Scientist: The target is a DUF4219 domain-containing protein from Austropuccinia psidii MF-1, possibly just one domain of it: MPEKPLLNNTSHIPILDGHNYTLWSIMMDVELSARGLREFCHSDTPLSSDPSKLIEWNQDNIEVVQLILSRLHQEIIISIVDRLTVKSAKALWAKITIKFAFQTVTNRGRTWVHW

The starting binder is a nanobody: QVQLQESGGGLVQAGGSLRLSCAASGTIGRILYEGWYRQAPGKEREFVAAILIGGIILYADSVKGRFTISRDNAKNTVYLQMNSLKPEDTAVYYCAVRSVDLATGDLDEYWGQGTQVTVSS

Here is the predicted structure of the unmutated complex.
């Protein structure tokens, strides 16, 4: 496989700006799925004593955090990033979901938003 | 051990410029965040500017358009170019690095000792 990072080619994903969460979340989910990285948004660190597996997992987890952050507006990054979300794709995804998926617009019965 | 060395502080007239440097040495894990904070006497430390993983750059509203953060990868040094300085920019400026140990997942946080910036009217 090429040495170039796959995470640098994300310009097709819109930048989250507080008004486009549904589109952003669908496009990001599709991109992560295509890269085989979707699970990091929903899974904790695996229980393993194998250091090489933990290193690979942590590398992939951080790459997902980088990908997600690259498609957020600066004002949102400032409000979302903390000690946990900067290092955890699961925590970052959850905090974005809580902040944007349940706003008034989301609660007005958008039928294509999955629960 | 990771050591952060700030330099470039000093006394400057309002409207002037200074360039702060933060040189990092030692073994650092995966860098997630490199940034600048400042603390004026009697106030809490506040965020100024940062470079996050992927090259994402953030600024506090109070410094946008006047300050520029940048990185020289060859020197492993982060810079803060401060233009159009105001008396309210007077503070001790600290650089900070946050990294993750890939083998353990532990978050590490390093701070420099700080450099004084004084802007006179």
């Amino acid at each position: 496989m090429p040495e170039k990072p796959l995470l640098n080619n994300t310009s097709h994903i819109p930048i989250l700006d507080g008004h486009n969460y549904t589109l952003w979340s669908i496009m990001m989910d599709v991109e992560l799925s295509a890269r085989g990285l979707r699970e990091f948004c929903h899974s904790d660190t695996p229980l393993s004593s194998d250091p090489s597996k933990l290193i690979e997992w942590n590398q992939d987890n951080i790459e997902v955090v980088q990908l997600i952050l690259s498609r957020l507006h600066q004002e949102i990054i400032i409000s979302i990033v903390d000690r946990l979300t900067v290092k955890s794709a699961k925590a970052l995804w959850a905090k974005i979901t809580i902040k944007f998926a349940f706003q008034t617009v989301t609660n007005r019965g958008r039928t294509w938003v999955h629960w | 051990q990771v050591q952060l060395q700030e330099s470039g502080g000093g006394l400057v007239q309002a409207g002037g410029s200074l360039r702060l440097s933060c040189a990092a040495s030692g073994t650092i894990g995966r860098i997630l965040y490199e940034g600048w904070y400042r603390q004026a006497p009697g106030k809490e430390r506040e965020f100024v500017a940062a470079i996050l993983i992927g090259g994402i750059i953030l600024y506090a509203d109070s410094v946008k358009g006047r300050f520029t953060i940048s990185r020289d990868n060859a020197k492993n040094t982060v810079y803060l170019q401060m233009n159009s300085l105001k008396p309210e920019d007077t503070a001790v400026y600290y650089c900070a690095v946050r990294s993750v140990d890939l083998a353990t997942g532990d978050l590490d946080e390093y701070w420099g000792q700080g450099t004084q910036v004084t802007v006179s009217s």

Where do they meet?

Colleague: The binder's CDR loops cover target helices bearing I55, N58, I62, Q66, L69 and I77, plus a loop bearing R83, V86 and K87. Numbering is sequential along each chain, with no antibody scheme. Every structure and binding verdict here comes from computation rather than experiment.

Scientist: Binder I56 in CDR2 rests on target L69 and I77, and G105 in CDR3 makes a backbone hydrogen bond to target K87. Does I56W with G105W at least match the incumbent, our best design so far?

Colleague: No, it is predicted to fall short. No reliable binding pose emerges. Two tryptophans may be too bulky, though either could be responsible.

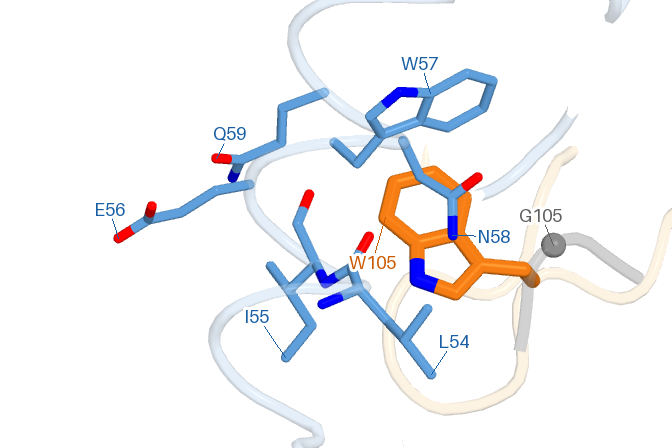
G105W overlaid on the earlier pose near target L54 to Q59, with the old side chain gray, the new one orange and target residues blue. Throughout, dashed lines are the polar contacts of just the one model drawn; the discussion ignores those that don't recur across predictions.

Scientist: L52 in CDR2 grazes target L69, I77 and V81. True or false: L52R would outperform the incumbent.

Colleague: False, it is expected to underperform. The model cannot settle on a pose, plausibly because a charge suits that hydrophobic patch poorly.

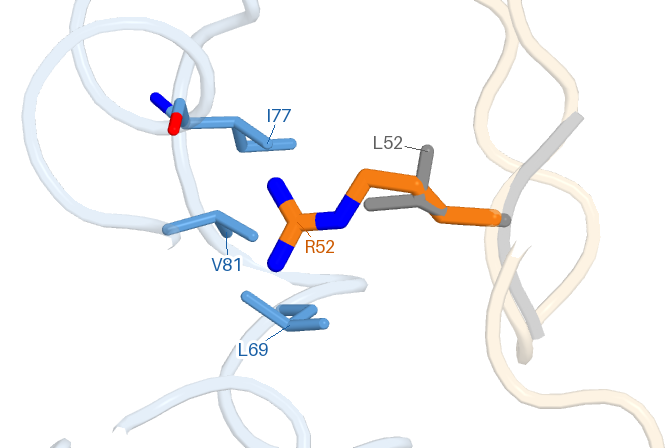
L52R overlaid on the earlier pose beside target L69, I77 and V81.

Scientist: V100 in CDR3 touches target I62. Is V100Y worth synthesizing for tighter binding?

Colleague: Likely yes, by the predictions, and it becomes the incumbent. Tyrosine contacts target N58, I62 and K87 and hydrogen-bonds to N58 and N61, although binder G105 loses its bond. The ring probably covers surface that valine cannot reach.

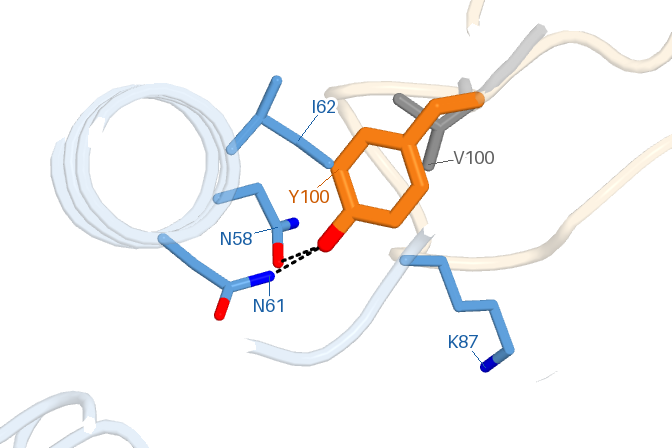
V100Y with target N58, N61, I62 and K87.

Scientist: A103 in CDR3 sits against target I55. What does A103Q do to engagement?

Colleague: Predicted engagement is far weaker, with no dependable pose. A long polar side chain may fit badly against that isoleucine.

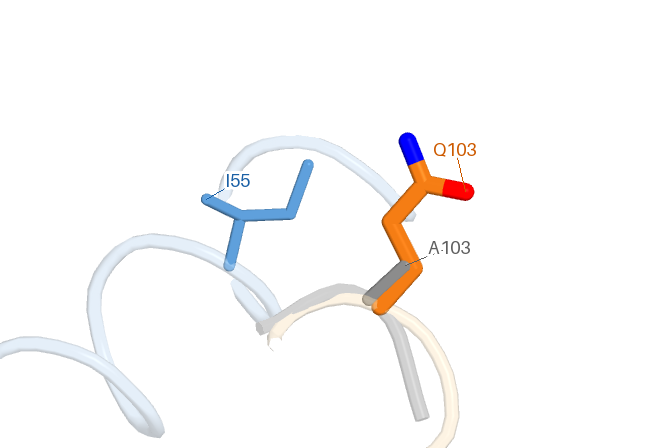
A103Q overlaid on the earlier pose beside target I55.

Scientist: G55 in CDR2 has no consistent target contact. True or false: G55T would boost affinity.

Colleague: True, predicted affinity rises, so we keep it. Threonine makes no consistent contact either, while target K87 gains a salt bridge to binder D106 and loses touch with binder L32. Replacing glycine might stiffen the loop, but the contacts offer no clear explanation.

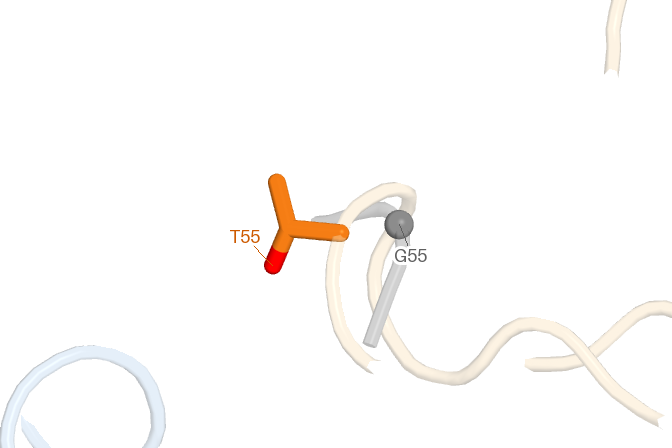
G55T, with no target residue close enough to draw.

Scientist: I53 in CDR2 lies against target Q66. L102 in CDR3 touches target N58 and Q59, with a backbone hydrogen bond to N58. Does I53V with L102G clear the incumbent's bar?

Colleague: No, it falls short in the model. Valine only brushes target L69, glycine keeps just the backbone bond, and binder Y100 loses its bond to N58. New contacts with target W112, V113 and W115 do not compensate. Lost packing is the likely cost, from either mutation or both.

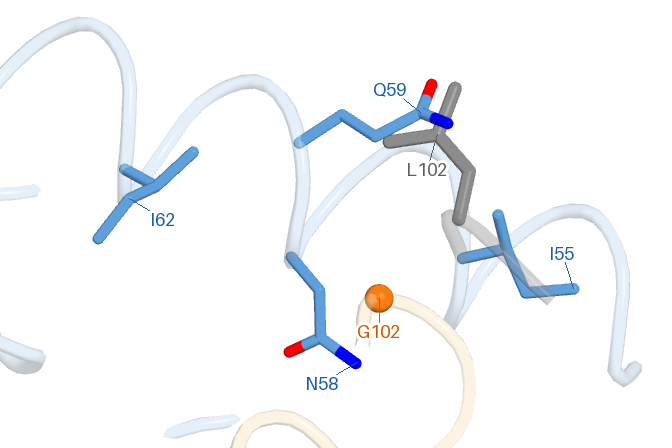
L102G with target I55, N58, Q59 and I62.

Scientist: Binder Y100 touches target N58, I62 and K87 and hydrogen-bonds to N58 and N61. True or false: Y100D would beat the incumbent.

Colleague: False, it is predicted to do far worse. No credible pose remains. Aspartate presumably gives up the ring's packing and puts a charge against target I62.

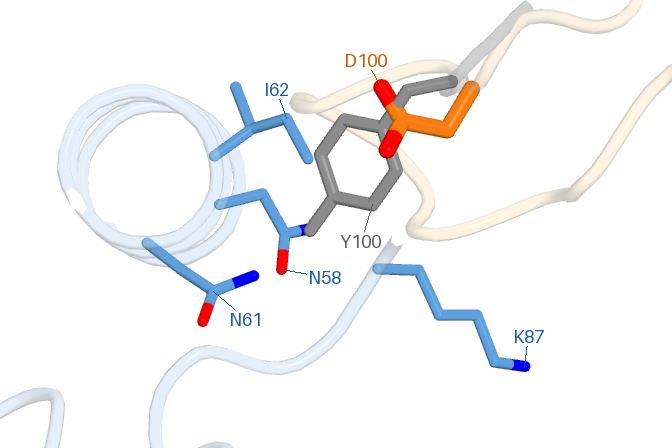
Y100D overlaid on the earlier pose near target N58, N61, I62 and K87.

Scientist: In CDR3, R98 sits near the like-charged target R83, and L107 touches target R83 and K87. Is R98W with L107I worth making?

Colleague: Very likely; predicted binding is far better, and both carry forward. Tryptophan lies against target D82, R83 and V86, while isoleucine keeps leucine's partners. Binder I53 gains target I62 and V86, and binder T55 hydrogen-bonds to target Q66, though the Y100 bond to N61 and the D106 salt bridge disappear. Trading repulsion for packing could explain the gain, but neither mutation is tested alone.

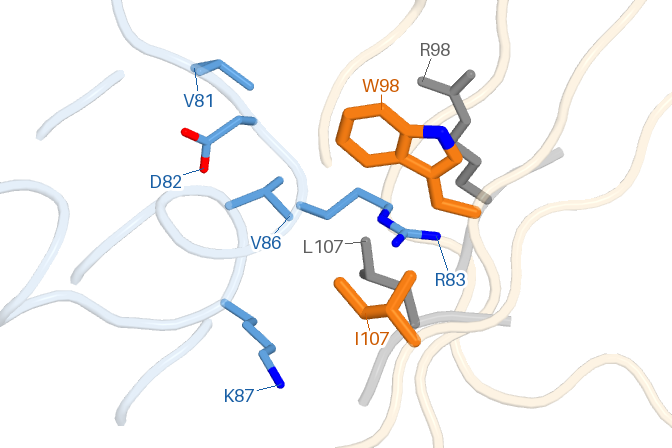
R98W and L107I with target V81, D82, R83, V86 and K87.

Scientist: R30 in CDR1 leans on target I62. What follows from R30D?

Colleague: Probably weaker engagement, the model says. Aspartate makes no lasting contact. It may be too short, and target E63, which pairs with R30 in the starting design, could repel it.

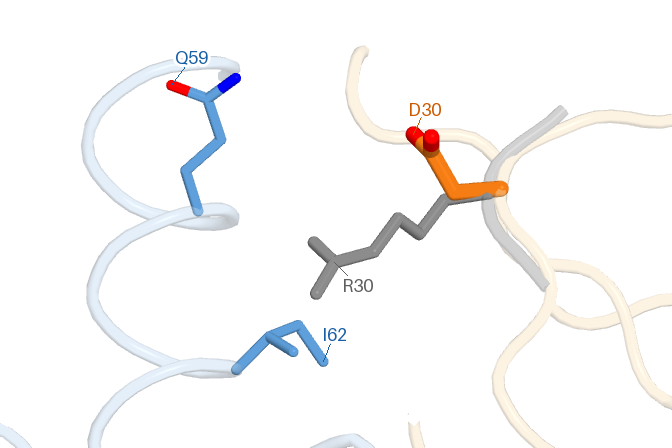
R30D with target Q59 and I62.

Scientist: Binder I53 now touches target I62, V65, Q66 and V86. True or false: I53F would raise affinity.

Colleague: True, computed affinity goes up, making this the incumbent. Phenylalanine keeps those partners and adds target L69, apparently filling a mostly hydrophobic patch more completely. Binder I56 gains target S70, while binder L102 loses target I55.

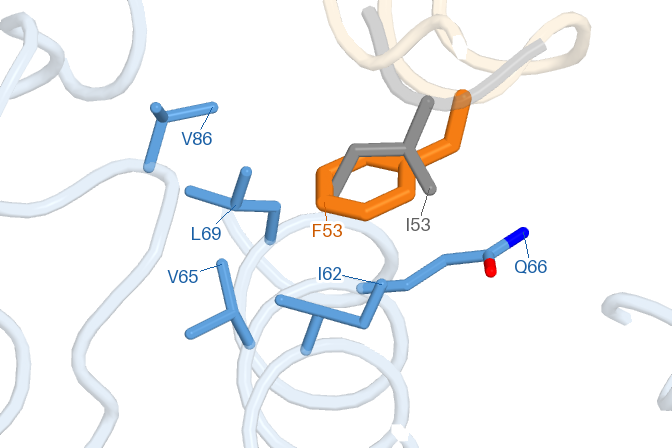
I53F with target I62, V65, Q66, L69 and V86.

Scientist: In CDR2, I57 skims target Q74, and Y59 hydrogen-bonds to it through the backbone. Is I57T with Y59V at least as good as the incumbent?

Colleague: Yes, it is predicted to match it, so the incumbent stays. Both interactions persist, probably because neither depends much on the side chain.

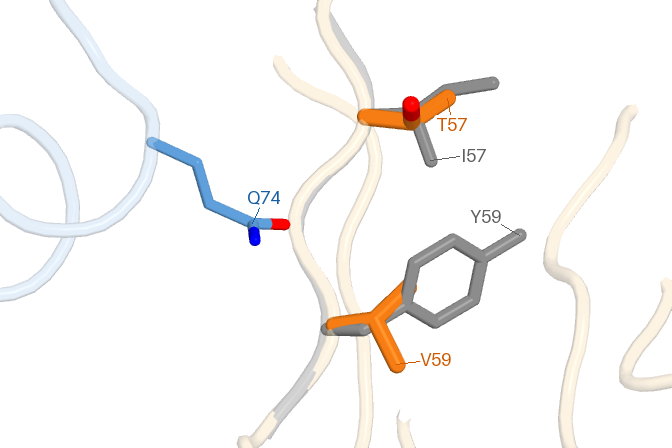
I57T and Y59V beside target Q74.

Scientist: L32 in CDR1 contacts target I62 and V86, and binder Y59 has that backbone bond. True or false: L32G with Y59W would outperform the incumbent.

Colleague: False, it should underperform, as modelled. Tryptophan keeps the bond and rests against target Q74, but glycine makes no regular contact. Despite new polar contacts elsewhere, binder F53 loses target L69 and V86, and binder L52 loses target V81. Removing leucine may loosen the hydrophobic cluster, though the two effects are not separated.

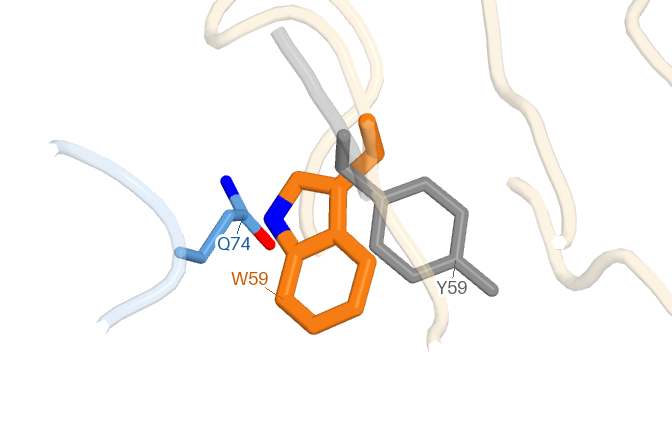
Y59W beside target Q74.

Scientist: Binder Y100 hydrogen-bonds to target N58 and touches N58, I62 and K87. Is Y100F worth synthesizing?

Colleague: Probably not; predicted binding looks unchanged, and tyrosine stays. Phenylalanine keeps the packing without the hydrogen bond, suggesting that the ring matters more than the hydroxyl.

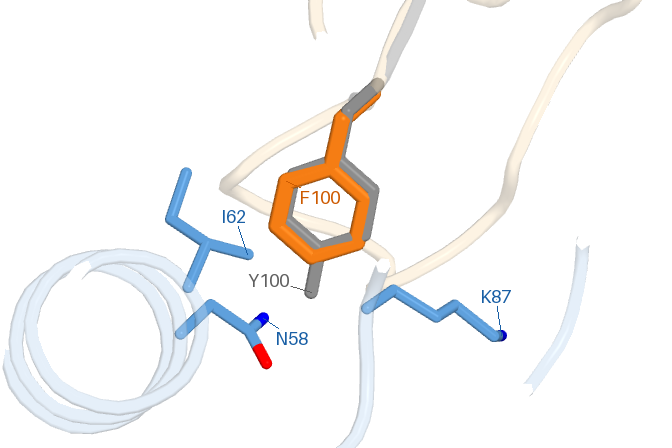
Y100F with target N58, I62 and K87.

Scientist: L58 in CDR2 covers target Q74, I77 and I78, and binder L102 meets target N58 and Q59. What do you expect from L58S with L102V?

Colleague: Little change in predicted engagement, so neither is kept. Serine trades the packing for a hydrogen bond to the target Q74 backbone. Valine retains leucine's contacts and adds target I55, while binder T55 loses its bond. Gains and losses may cancel.

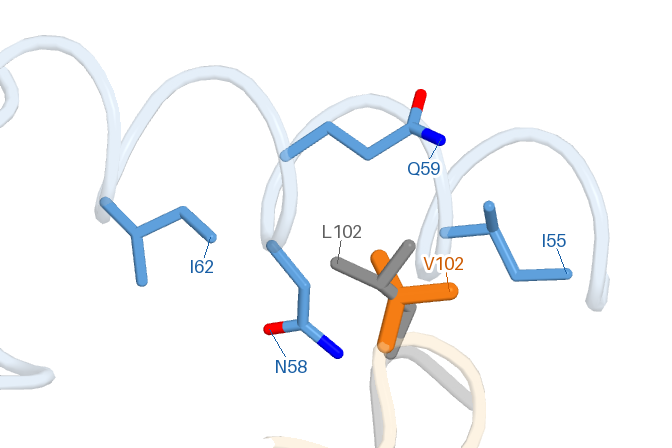
L102V with target I55, N58, Q59 and I62.

Scientist: Binder Y59 still bonds to target Q74 through its backbone. True or false: Y59F would boost affinity.

Colleague: False; predicted affinity stays level, and the incumbent stands. Phenylalanine only grazes target Q74 and I78, without the bond, so this position seems to contribute little.

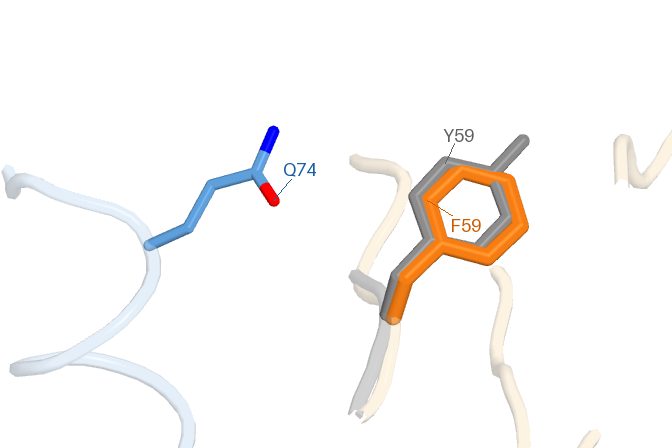
Y59F beside target Q74.

Scientist: Back to binder L32, against target I62 and V86. Does L32M hold up to the incumbent?

Colleague: No, it is expected to fall short. Methionine keeps both partners and binder R30 gains a bond to target Q66, but binder L52, T55 and I56 lose target V81, Q66 and S70, respectively. Leucine's branched shape may seat the neighboring CDR2 better.

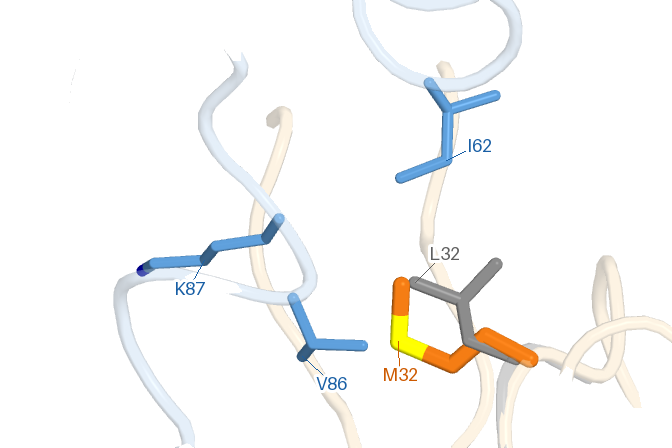
L32M with target I62, V86 and K87.

Scientist: Binder A103 touches target I55. True or false: A103V would beat the incumbent.

Colleague: False, the two are predicted to tie, so alanine stays. Valine keeps the contact, and binder L102 regains target I55. A compact nonpolar group seems acceptable where glutamine is not.

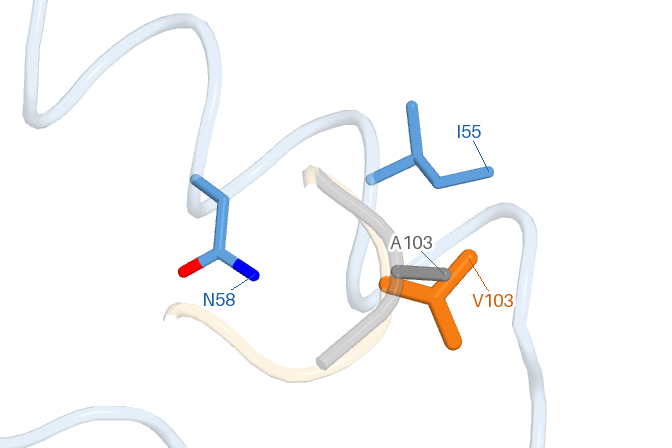
A103V with target I55 and N58.

Scientist: Binder F53 meets target I62, V65, Q66, L69 and V86. Is F53W worth making for tighter binding?

Colleague: No, predicted binding is far worse. Tryptophan loses target L69 and V86. Binder L32 also loses target I62 and binder T55 its bond to Q66, although binder I107 picks up V86. The double ring probably exceeds the space that phenylalanine fills.

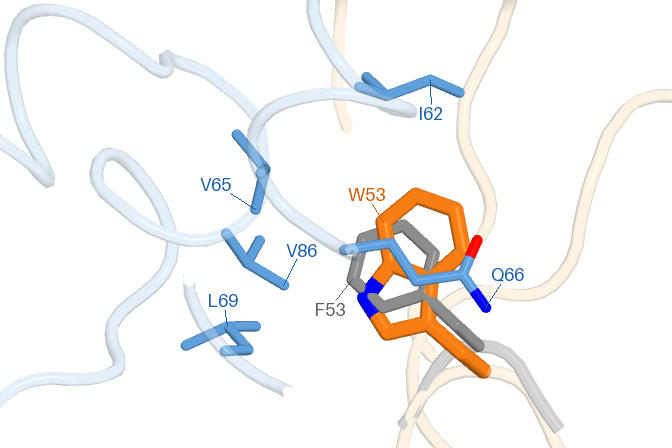
F53W with target I62, V65, Q66, L69 and V86.

Scientist: Which design comes out best overall?

Colleague: The one carrying I53F, G55T, R98W, V100Y and L107I. It is predicted to bind far better than the start, with a confidently modelled interface: QVQLQESGGGLVQAGGSLRLSCAASGTIGRILYEGWYRQAPGKEREFVAAILFGTIILYADSVKGRFTISRDNAKNTVYLQMNSLKPEDTAVYYCAVWSYDLATGDIDEYWGQGTQVTVSS

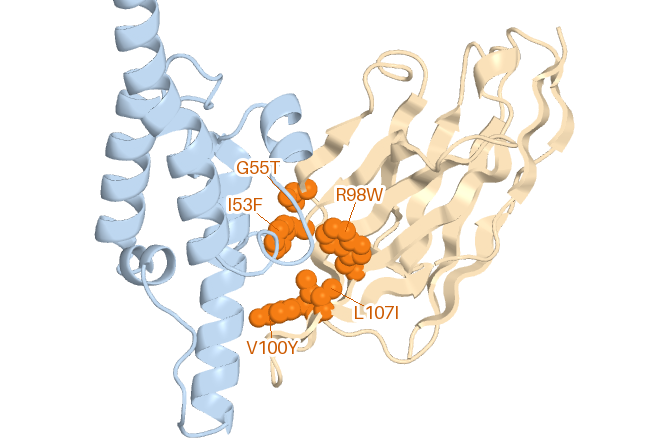
The final complex, with the target pale blue, the binder pale orange and side chains that differ from the start as orange spheres.

Scientist: So what does this target want from a binder?

Colleague: The predictions favor closely fitted hydrophobic contact around target I62, V65, L69 and V86, supplied by phenylalanine at binder 53 and leucine at 32. They favor an aromatic ring at binder 100, against target N58, I62 and K87, and the combination of W98 and I107 along the target's R83 loop. Arginine is preferred over aspartate at binder 30, threonine over glycine at 55, and a small nonpolar residue suits 103. Binder 57 and 59 appear tolerant.

They disfavor arginine at binder 52, aspartate at 100, glutamine at 103, methionine at 32 and tryptophan at 53, as well as paired tryptophans at 56 and 105 and the paired trimming of 53 and 102. In these models, added bulk helps only where it appears to fit.